Student: The target is an antibiotic biosynthesis monooxygenase from Devosia sp., or possibly one domain of it: MRFINIWFKCRPGEAEQLLAIFRPMLPWIRARDGVLYFEPSLRDAEPDTVLVSECFASDAAHAAMWATPEFRRVGDALDRLVISRRVDVHHADTVLTDMRGDDPPDAGTGRLPPQTPADPP

The binder is a nanobody, numbered sequentially along its chain, and starts as: QVQLQESGGGLVQPGGSLRLSCAASGFTFGSYYMRWYRQAPGEEREFVAFISFDGSVTNYADSVKGRFTISRDNGKNTLYLQMNSLKPEDTAVYFCVAENESRPSSWGQGTQVTVSS

Predicted structure:
């Protein structure tokens, strides 16, 4: 799995415009084969920064999305607003998801019992 | 510090073939996606082809599918474009482009391809 965090910095007052580039594309992005999640968010303490957290099943799944004209247009639109970016890329063999709380014990689904609240990152 | 140098352009007759090369230095070549773009006089730059880190994923503009082949040799830090069945419409300056998540695209200086009888 390929995990990516990207911190996009924009000019003051432009963070919502930056999110608006992603918002109409999210259904298309999340429908790409091997996209496990793709989550843009605002940062309260840094109002001119948008964090995008992404996870792909493989490097090939990431490359397949990057190869499309649709995603290239997203990149081009971002480049008009983004003044800097930081990118962290991680690789992992597995993701463990633990769901605890009010869920009944899992007798038949094959899930591991959760230990902490654990939506995938 | 990314350096890209295209070569292999020239004058060719319609139906002919050319192979473009792009020599890369100043970065870890195998960590970058690579593209070919072209620009005809008075027109905007046009996407031609894409190749992933290890070459396992490729993509082409519809206008070149079946005629052009993108490839790379990470041992030689070189990107290639094999162009077959060339048409006058393929006349342009061809650019190689390097990109990854952390930086905007880096562009070469281009090589001229002219298809004319």
């Amino acid at each position: 799995m390929r995990f990516i965090n990207i911190w996009f910095k924009c000019r003051p007052g432009e963070a919502e415009q930056l999110l608006a580039i992603f918002r109409p594309m999210l259904p298309w992005i999340r429908a790409r084969d091997g996209v496990l999640y793709f989550e843009p968010s605002l940062r309260d303490a840094e109002p001119d920064t948008v964090l995008v957290s992404e996870c792909f099943a493989s490097d090939a799944a990431h490359a397949a999305m990057w190869a499309t004209p649709e995603f290239r247009r997203v990149g081009d639109a971002l480049d008009r607003l983004v003044i800097s970016r930081r990118v962290d890329v991680h690789h992992a063999d597995t993701v463990l998801t633990d769901m605890r709380g009010d869920d009944p014990p899992d007798a038949g689904t094959g899930r591991l019992p959760p230990q902490t609240p654990a939506d995938p990152p | 510090q990314v350096q890209l140098q295209e070569s292999g352009g020239g004058l060719v007759q319609p139906g002919g073939s050319l192979r473009l090369s792009c020599a890369a230095s100043g970065f870890t070549f195998g960590s970058y996606y690579m593209r070919w773009y072209r620009q005809a006089p008075g027109e905007e730059r046009e996407f031609v082809a894409f190749i992933s880190f290890d070459g396992s994923v490729t993509n082409y503009a519809d206008s070149v599918k079946g005629r052009f082949t993108i490839s790379r040799d990470n041992g030689k830090n070189t990107l290639y474009l094999q162009m077959n069945s060339l048409k006058p419409e393929d006349t342009a300056v061809y650019f190689c482009v390097a990109e990854n998540e952390s930086r905007p695209s880096s562009w070469g200086q281009g090589t001229q391809v002219t298809v004319s009888s």

How does it sit?

Tutor: The binder's Tyr33, Phe50, Val57 and Asn59 lie along a target helix that includes His62, Ala63, Trp66 and Ala67, while framework Tyr37 and Phe47 meet the target's Arg72. From CDR3, Glu101 and Ser102 reach the target's strands, where Glu101 forms a salt bridge with Arg2. All structures and outcomes here are computed, not measured. Each trial is compared with the best design so far, the reference.

Student: Rate Tyr33 to Ile, Ser52 to Trp and Glu101 to Gln, together, as positive, negative or null for affinity.

Tutor: Strongly negative, the prediction says. No reliable pose emerges, so I can only reason from the old contacts. Ile cannot make Tyr33's hydrogen bonds to the target's His62 and Ala63, and Gln lacks the charge that pairs with its Arg2. Trp may also crowd a spot where Ser only grazes its Ala63.

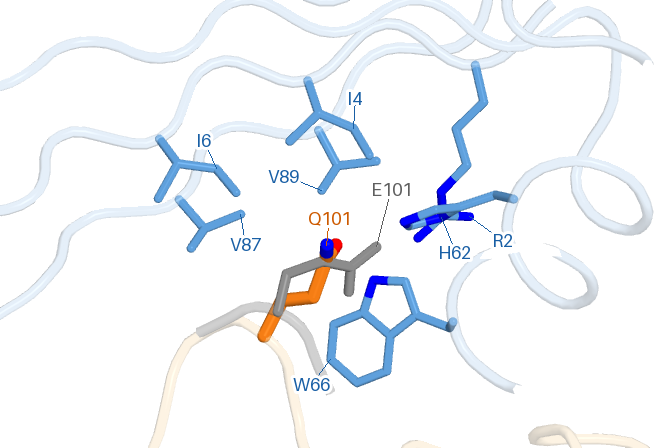
Glu101 to Gln near the target's Arg2, Ile4 and His62, with the old side chain gray, the new one orange and target residues blue. Here and below, any dashes link polar atoms that lie close in one sampled model; the text follows the consensus of the predictions, so the two can differ.

Student: Phe50 to Ile, Phe53 to Tyr, Asn100 to Lys and Ser102 to Thr: good idea or bad for binding?

Tutor: Bad idea; predicted binding drops sharply, and the nanobody finds no convincing placement. Phe50 rests against the target's Trp66 and Ala67, and branched Ile may replace that flat ring poorly. Positions 53 and 100 have only glancing contacts and Ser102 touches the target's Val87, but none of the four can be singled out.

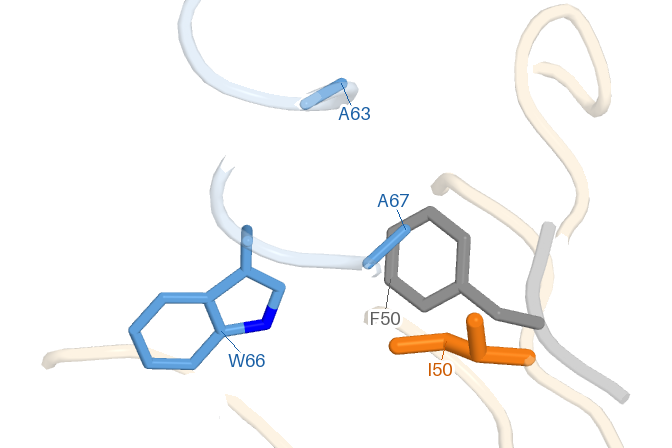
Phe50 to Ile beside the target's Ala63, Trp66 and Ala67.

Student: How is binding affected by Phe50 to Leu, Ser52 to Arg, Glu99 to Asp and Glu101 to Val?

Tutor: Very negatively in the model, which leaves the pose uncertain. Phe50, Glu99 and Glu101 all lean on the target's Trp66, and each gets smaller. Val also cannot form the salt bridge to the target's Arg2.

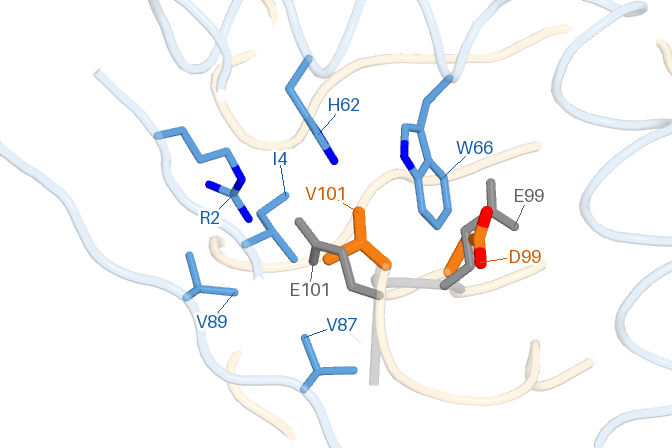
Glu101 to Val and Glu99 to Asp, laid onto the earlier design's pose, near the target's Arg2, His62 and Trp66.

Student: Do Val57 to Ile, Arg103 to Tyr and Pro104 to Gly sacrifice binding strength?

Tutor: No, predicted strength improves, and this becomes the reference. Arg103 has no lasting contact, whereas Tyr enters a largely hydrophobic pocket lined by the target's Ile6, Phe8, Phe22, Trp66, Phe71, Val74 and Leu78. It hydrogen-bonds to the target's Glu54 and, through its backbone, to Arg85. A ring with a polar tip suits such a site, and Gly104 may let the loop bend toward it. Ile57 adds contact with the target's Ala64, though the binder's Tyr37 and Glu101 each lose a hydrogen bond.

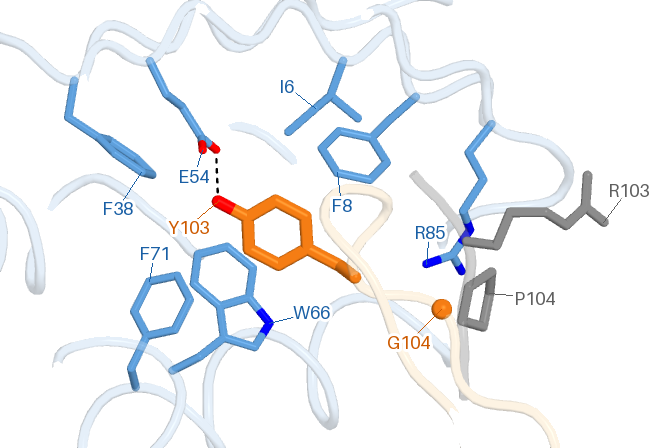
Arg103 to Tyr and Pro104 to Gly, with the old binder laid onto the new pose, among the target's Phe8, Glu54, Trp66 and Arg85.

Student: Tell me if Tyr33 to Val, Ile57 to Val and Glu101 to Leu compromise binding.

Tutor: Yes, predicted binding is badly compromised, with no trustworthy pose. Although Tyr103 remains, the binder gives up the ring and hydroxyl facing the target's His62 and the charge facing its Arg2. The pocket alone seems insufficient.

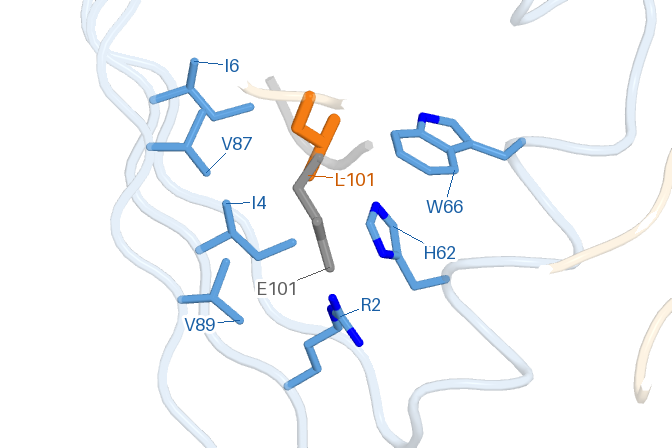
Glu101 to Leu near the target's Arg2, Ile4 and Val89.

Student: What would you expect Ile57 to Val and Tyr103 to Arg to do to binding, if anything?

Tutor: Weaken it, by the prediction. Arg103 leaves the pocket empty and only brushes the target's Arg85, while Val57 keeps its Ala63 but loses Ala60 and Ala64. Gly104 is still present, so it apparently cannot deliver the earlier gain alone.

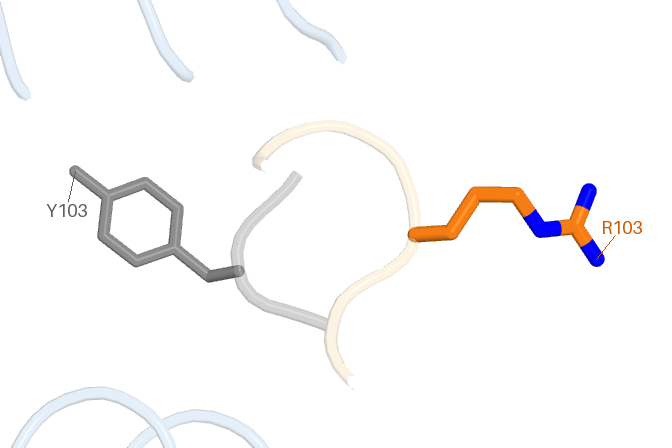
Tyr103 to Arg, with the old binder laid onto the new pose and no target residue close enough to draw.

Student: Rate Tyr33 to Ile, Phe50 to Val, Tyr103 to Arg and Gly104 to Val for affinity.

Tutor: Strongly negative, as computed, and the complex has no clear arrangement. Three rings that touch the target's Trp66 disappear together, probably undermining the hold on both helix and pocket.

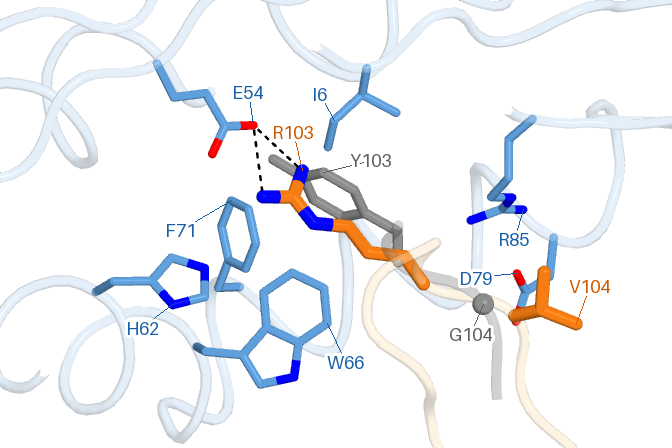
Tyr103 to Arg and Gly104 to Val near the target's Glu54, Trp66 and Arg85.

Student: Are Ile57 to Glu and Tyr103 to Asp a good idea?

Tutor: No, expected binding falls steeply, and no dependable pose appears. Both put charge where nonpolar contacts were. Asp is too short to fill the pocket and would likely be repelled by the target's Glu54.

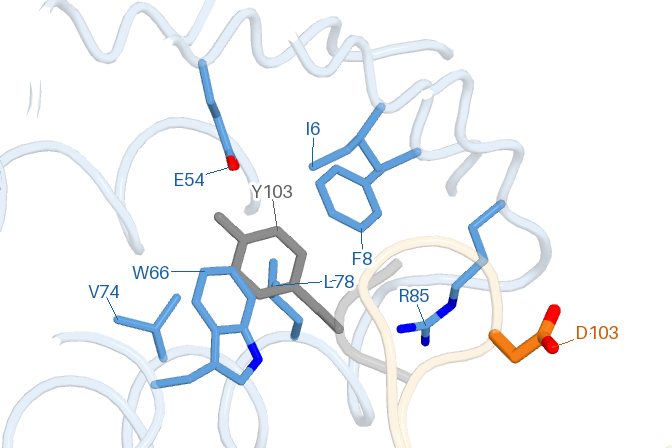
Tyr103 to Asp, laid onto the earlier design's pose, near the target's Phe8, Glu54 and Leu78.

Student: How do Gly30 to Ser, Glu101 to Asp, Ser102 to Asp and Ser105 to Lys affect binding?

Tutor: Positively, in the prediction, so all four enter the reference. Lys105 forms salt bridges with the target's Asp76 and Asp79, where Ser had no stable partner. Asp101 keeps the bridge to the target's Arg2 and restores the hydrogen bond to His62. Asp102 retains Ser's contacts with the target's Arg85 and Val87, while Ser30 makes no steady contact. The binder's Phe53 also settles against the target's Arg2. Better charge matching is a plausible cause, though no mutation is isolated.

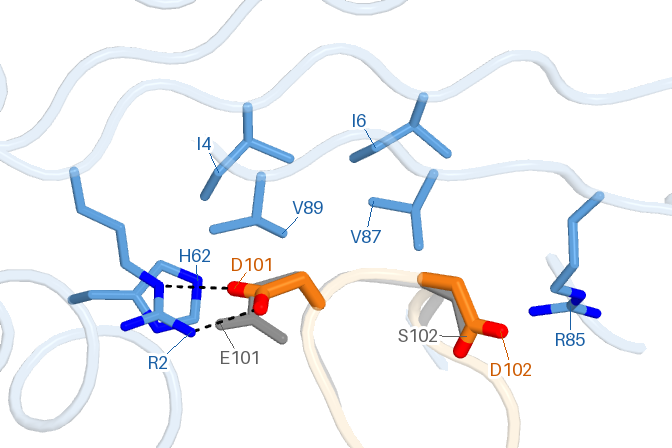
Glu101 to Asp and Ser102 to Asp near the target's Arg2, His62, Arg85 and Val87.

Student: Do Tyr33 to Ser and Asn100 to Tyr cost binding strength?

Tutor: Yes, a great deal of predicted strength, and the placement becomes doubtful. Ser keeps a hydroxyl but probably cannot reach the target's His62 or cover its Ala63 and Trp66. A ring at 100, where Asn just skims that Trp66, doesn't compensate and might interfere.

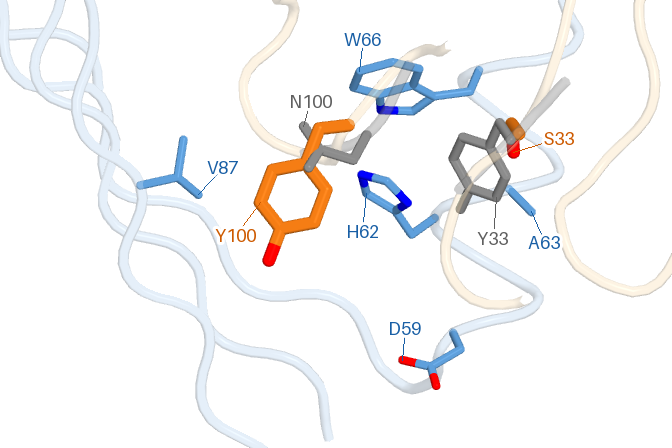
Tyr33 to Ser and Asn100 to Tyr near the target's His62, Ala63 and Trp66.

Student: Tell me whether Phe53 to Ser and Glu99 to Ile compromise binding.

Tutor: They don't; they are predicted to strengthen it, giving a new reference. Glu99 hardly meets the target's Trp66, whereas Ile nestles against it, and a hydrocarbon probably suits that ring better than a carboxylate. Ser53 gives up contact with the target's Arg2, and Ile57 with its Ala60. The binder's Arg35 loses a hydrogen bond to the target's Trp66 backbone, but also a potentially repulsive approach to its Arg72.

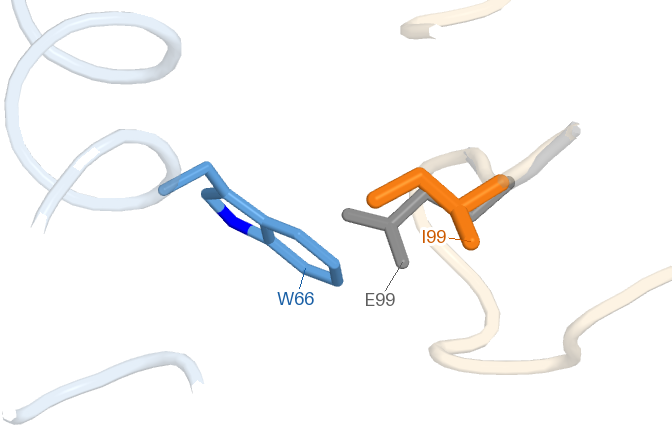
Glu99 to Ile beside the target's Trp66.

Student: What do you expect from Asn59 to Val, Tyr103 to Val, Gly104 to Asp and Lys105 to Arg?

Tutor: Much weaker predicted binding. Val103 sits against the target's Asp79 and Arg85 instead of filling the pocket, so hydrophobicity without reach seems inadequate. Val59 loses the hydrogen bond to the target's Ala67 backbone, Arg105 bridges only to its Asp76, and Asp104 finds no regular partner.

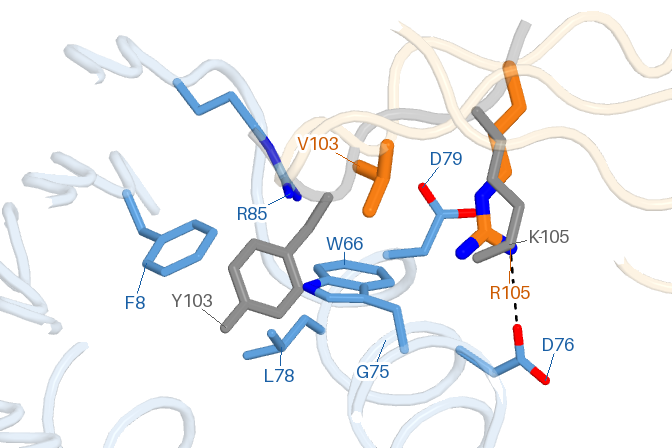
Tyr103 to Val and Lys105 to Arg near the target's Asp76, Asp79 and Arg85.

Student: Positive, negative or null for affinity: Phe50 to Thr with Tyr103 to Ser?

Tutor: Very negative in the model, with no credible pose. Small polar groups replace two rings, presumably uncovering the target's Trp66 and vacating the pocket. Ser's hydroxyl is unlikely to reach the target's Glu54.

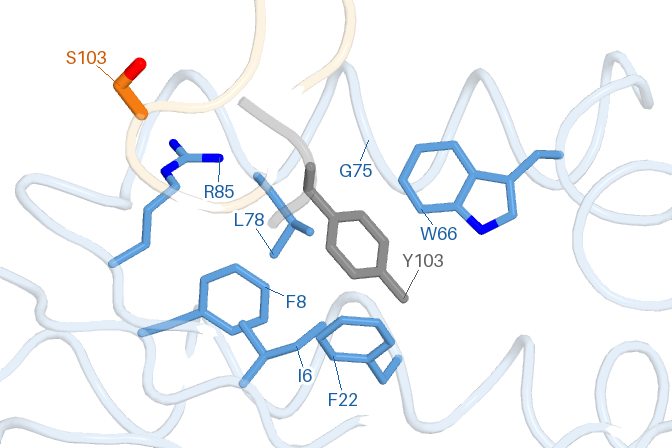
Tyr103 to Ser, laid onto the earlier design's pose, near the target's Ile6, Phe8 and Trp66.

Student: Asp102 to Tyr and Lys105 to Tyr: good idea or bad?

Tutor: Bad; modelled binding drops. Tyr105 lies against the target's Gly75, Asp76 and Asp79 and hydrogen-bonds to Asp76, but cannot keep Lys's salt bridges. Tyr102 touches the target's Val87 and Val89, while both 102 and 103 lose their backbone hydrogen bonds to its Arg85. The binder's Arg35 and Tyr37 gain bonds to the target's Asp76, apparently too little compensation.

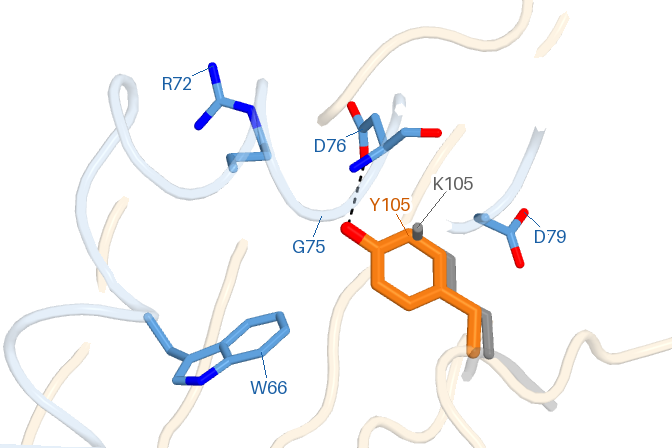
Lys105 to Tyr beside the target's Gly75, Asp76 and Asp79.

Student: How is binding affected by Tyr33 to Asn and Asn59 to Lys?

Tutor: It suffers greatly in the prediction, and the pose is unresolved. Asn33 can form hydrogen bonds but lacks Tyr's length and broad face. Long Lys59 may miss the bond that Asn makes to the target's Ala67 backbone.

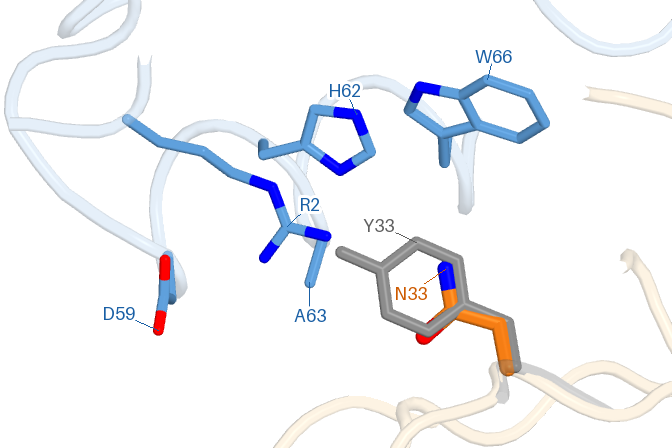
Tyr33 to Asn, laid onto the earlier design's pose, near the target's His62, Ala63 and Trp66.

Student: Is strength sacrificed by Tyr33 to Arg, Ser52 to Ala, Ile57 to Glu and Asp102 to Glu?

Tutor: Yes, predicted strength falls far, without a settled pose. Arg33 and Glu57 bring charges to the helix face around the target's Ala63, which probably prefers uncharged packing. The subtler mutations at 52 and 102 cannot be judged separately.

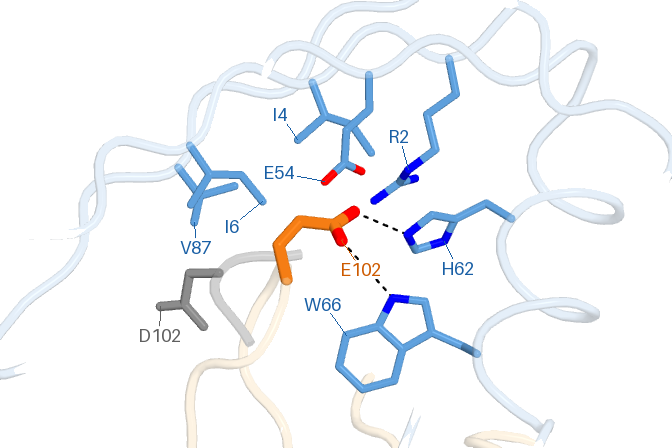
Asp102 to Glu near the target's Arg2, His62 and Val87.

Student: Tell me if Ile57 to Glu with Asp102 to Gln compromises binding.

Tutor: Yes, severely, as modelled. Glu57 still touches the target's Ala63 and Ala64, though burying a charge there may be costly. Gln102 leaves the target's Arg85 and Val87 for its His62 and Trp66, and the binder's Asp101 loses the target's Ile4, suggesting that CDR3 shifts against the strands.

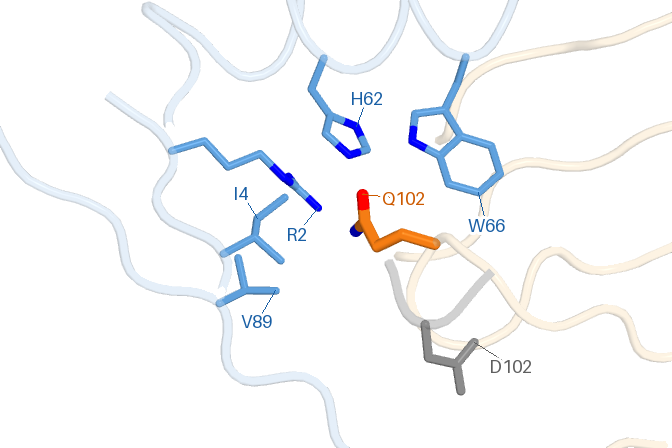
Asp102 to Gln, with the old binder laid onto the new pose, near the target's His62 and Trp66.

Student: Which design comes out best?

Tutor: The reference carrying Ser30, Ser53, Ile57, Ile99, Asp101, Asp102, Tyr103, Gly104 and Lys105. It has a confidently modelled interface and is predicted to bind far better than the start: QVQLQESGGGLVQPGGSLRLSCAASGFTFSSYYMRWYRQAPGEEREFVAFISSDGSITNYADSVKGRFTISRDNGKNTLYLQMNSLKPEDTAVYFCVAINDDYGKSWGQGTQVTVSS

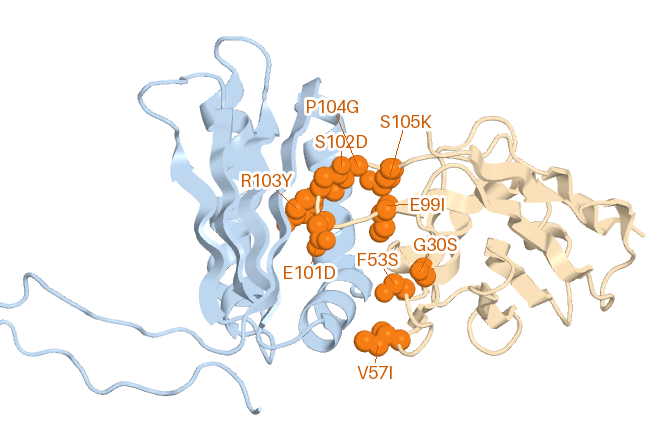
The whole final complex, with the target pale blue, the binder pale orange and side chains differing from the start as orange spheres.

Student: So what does this target want from a binder?

Tutor: The predictions favor Tyr103 in the hydrophobic pocket, bonded to the target's Glu54, and a cluster of Tyr33, Phe50 and Ile99 around its Trp66. Along that helix, they favor nonpolar Ile57 against the target's alanines and Asn59 bonding to its backbone.

Around this core they favor matched charges: an acid at 101 for the target's Arg2, and Lys105 for its Asp76 and Asp79. A short residue at 102, followed by Tyr103 and Gly104, goes with backbone bonding to the target's Arg85.

They disfavor losing the rings at 33, 50 or 103, neutralizing 101 or 105, placing an acid at 57, or lengthening 102 beyond Asp. Since every trial combines mutations, each of these preferences remains an inference.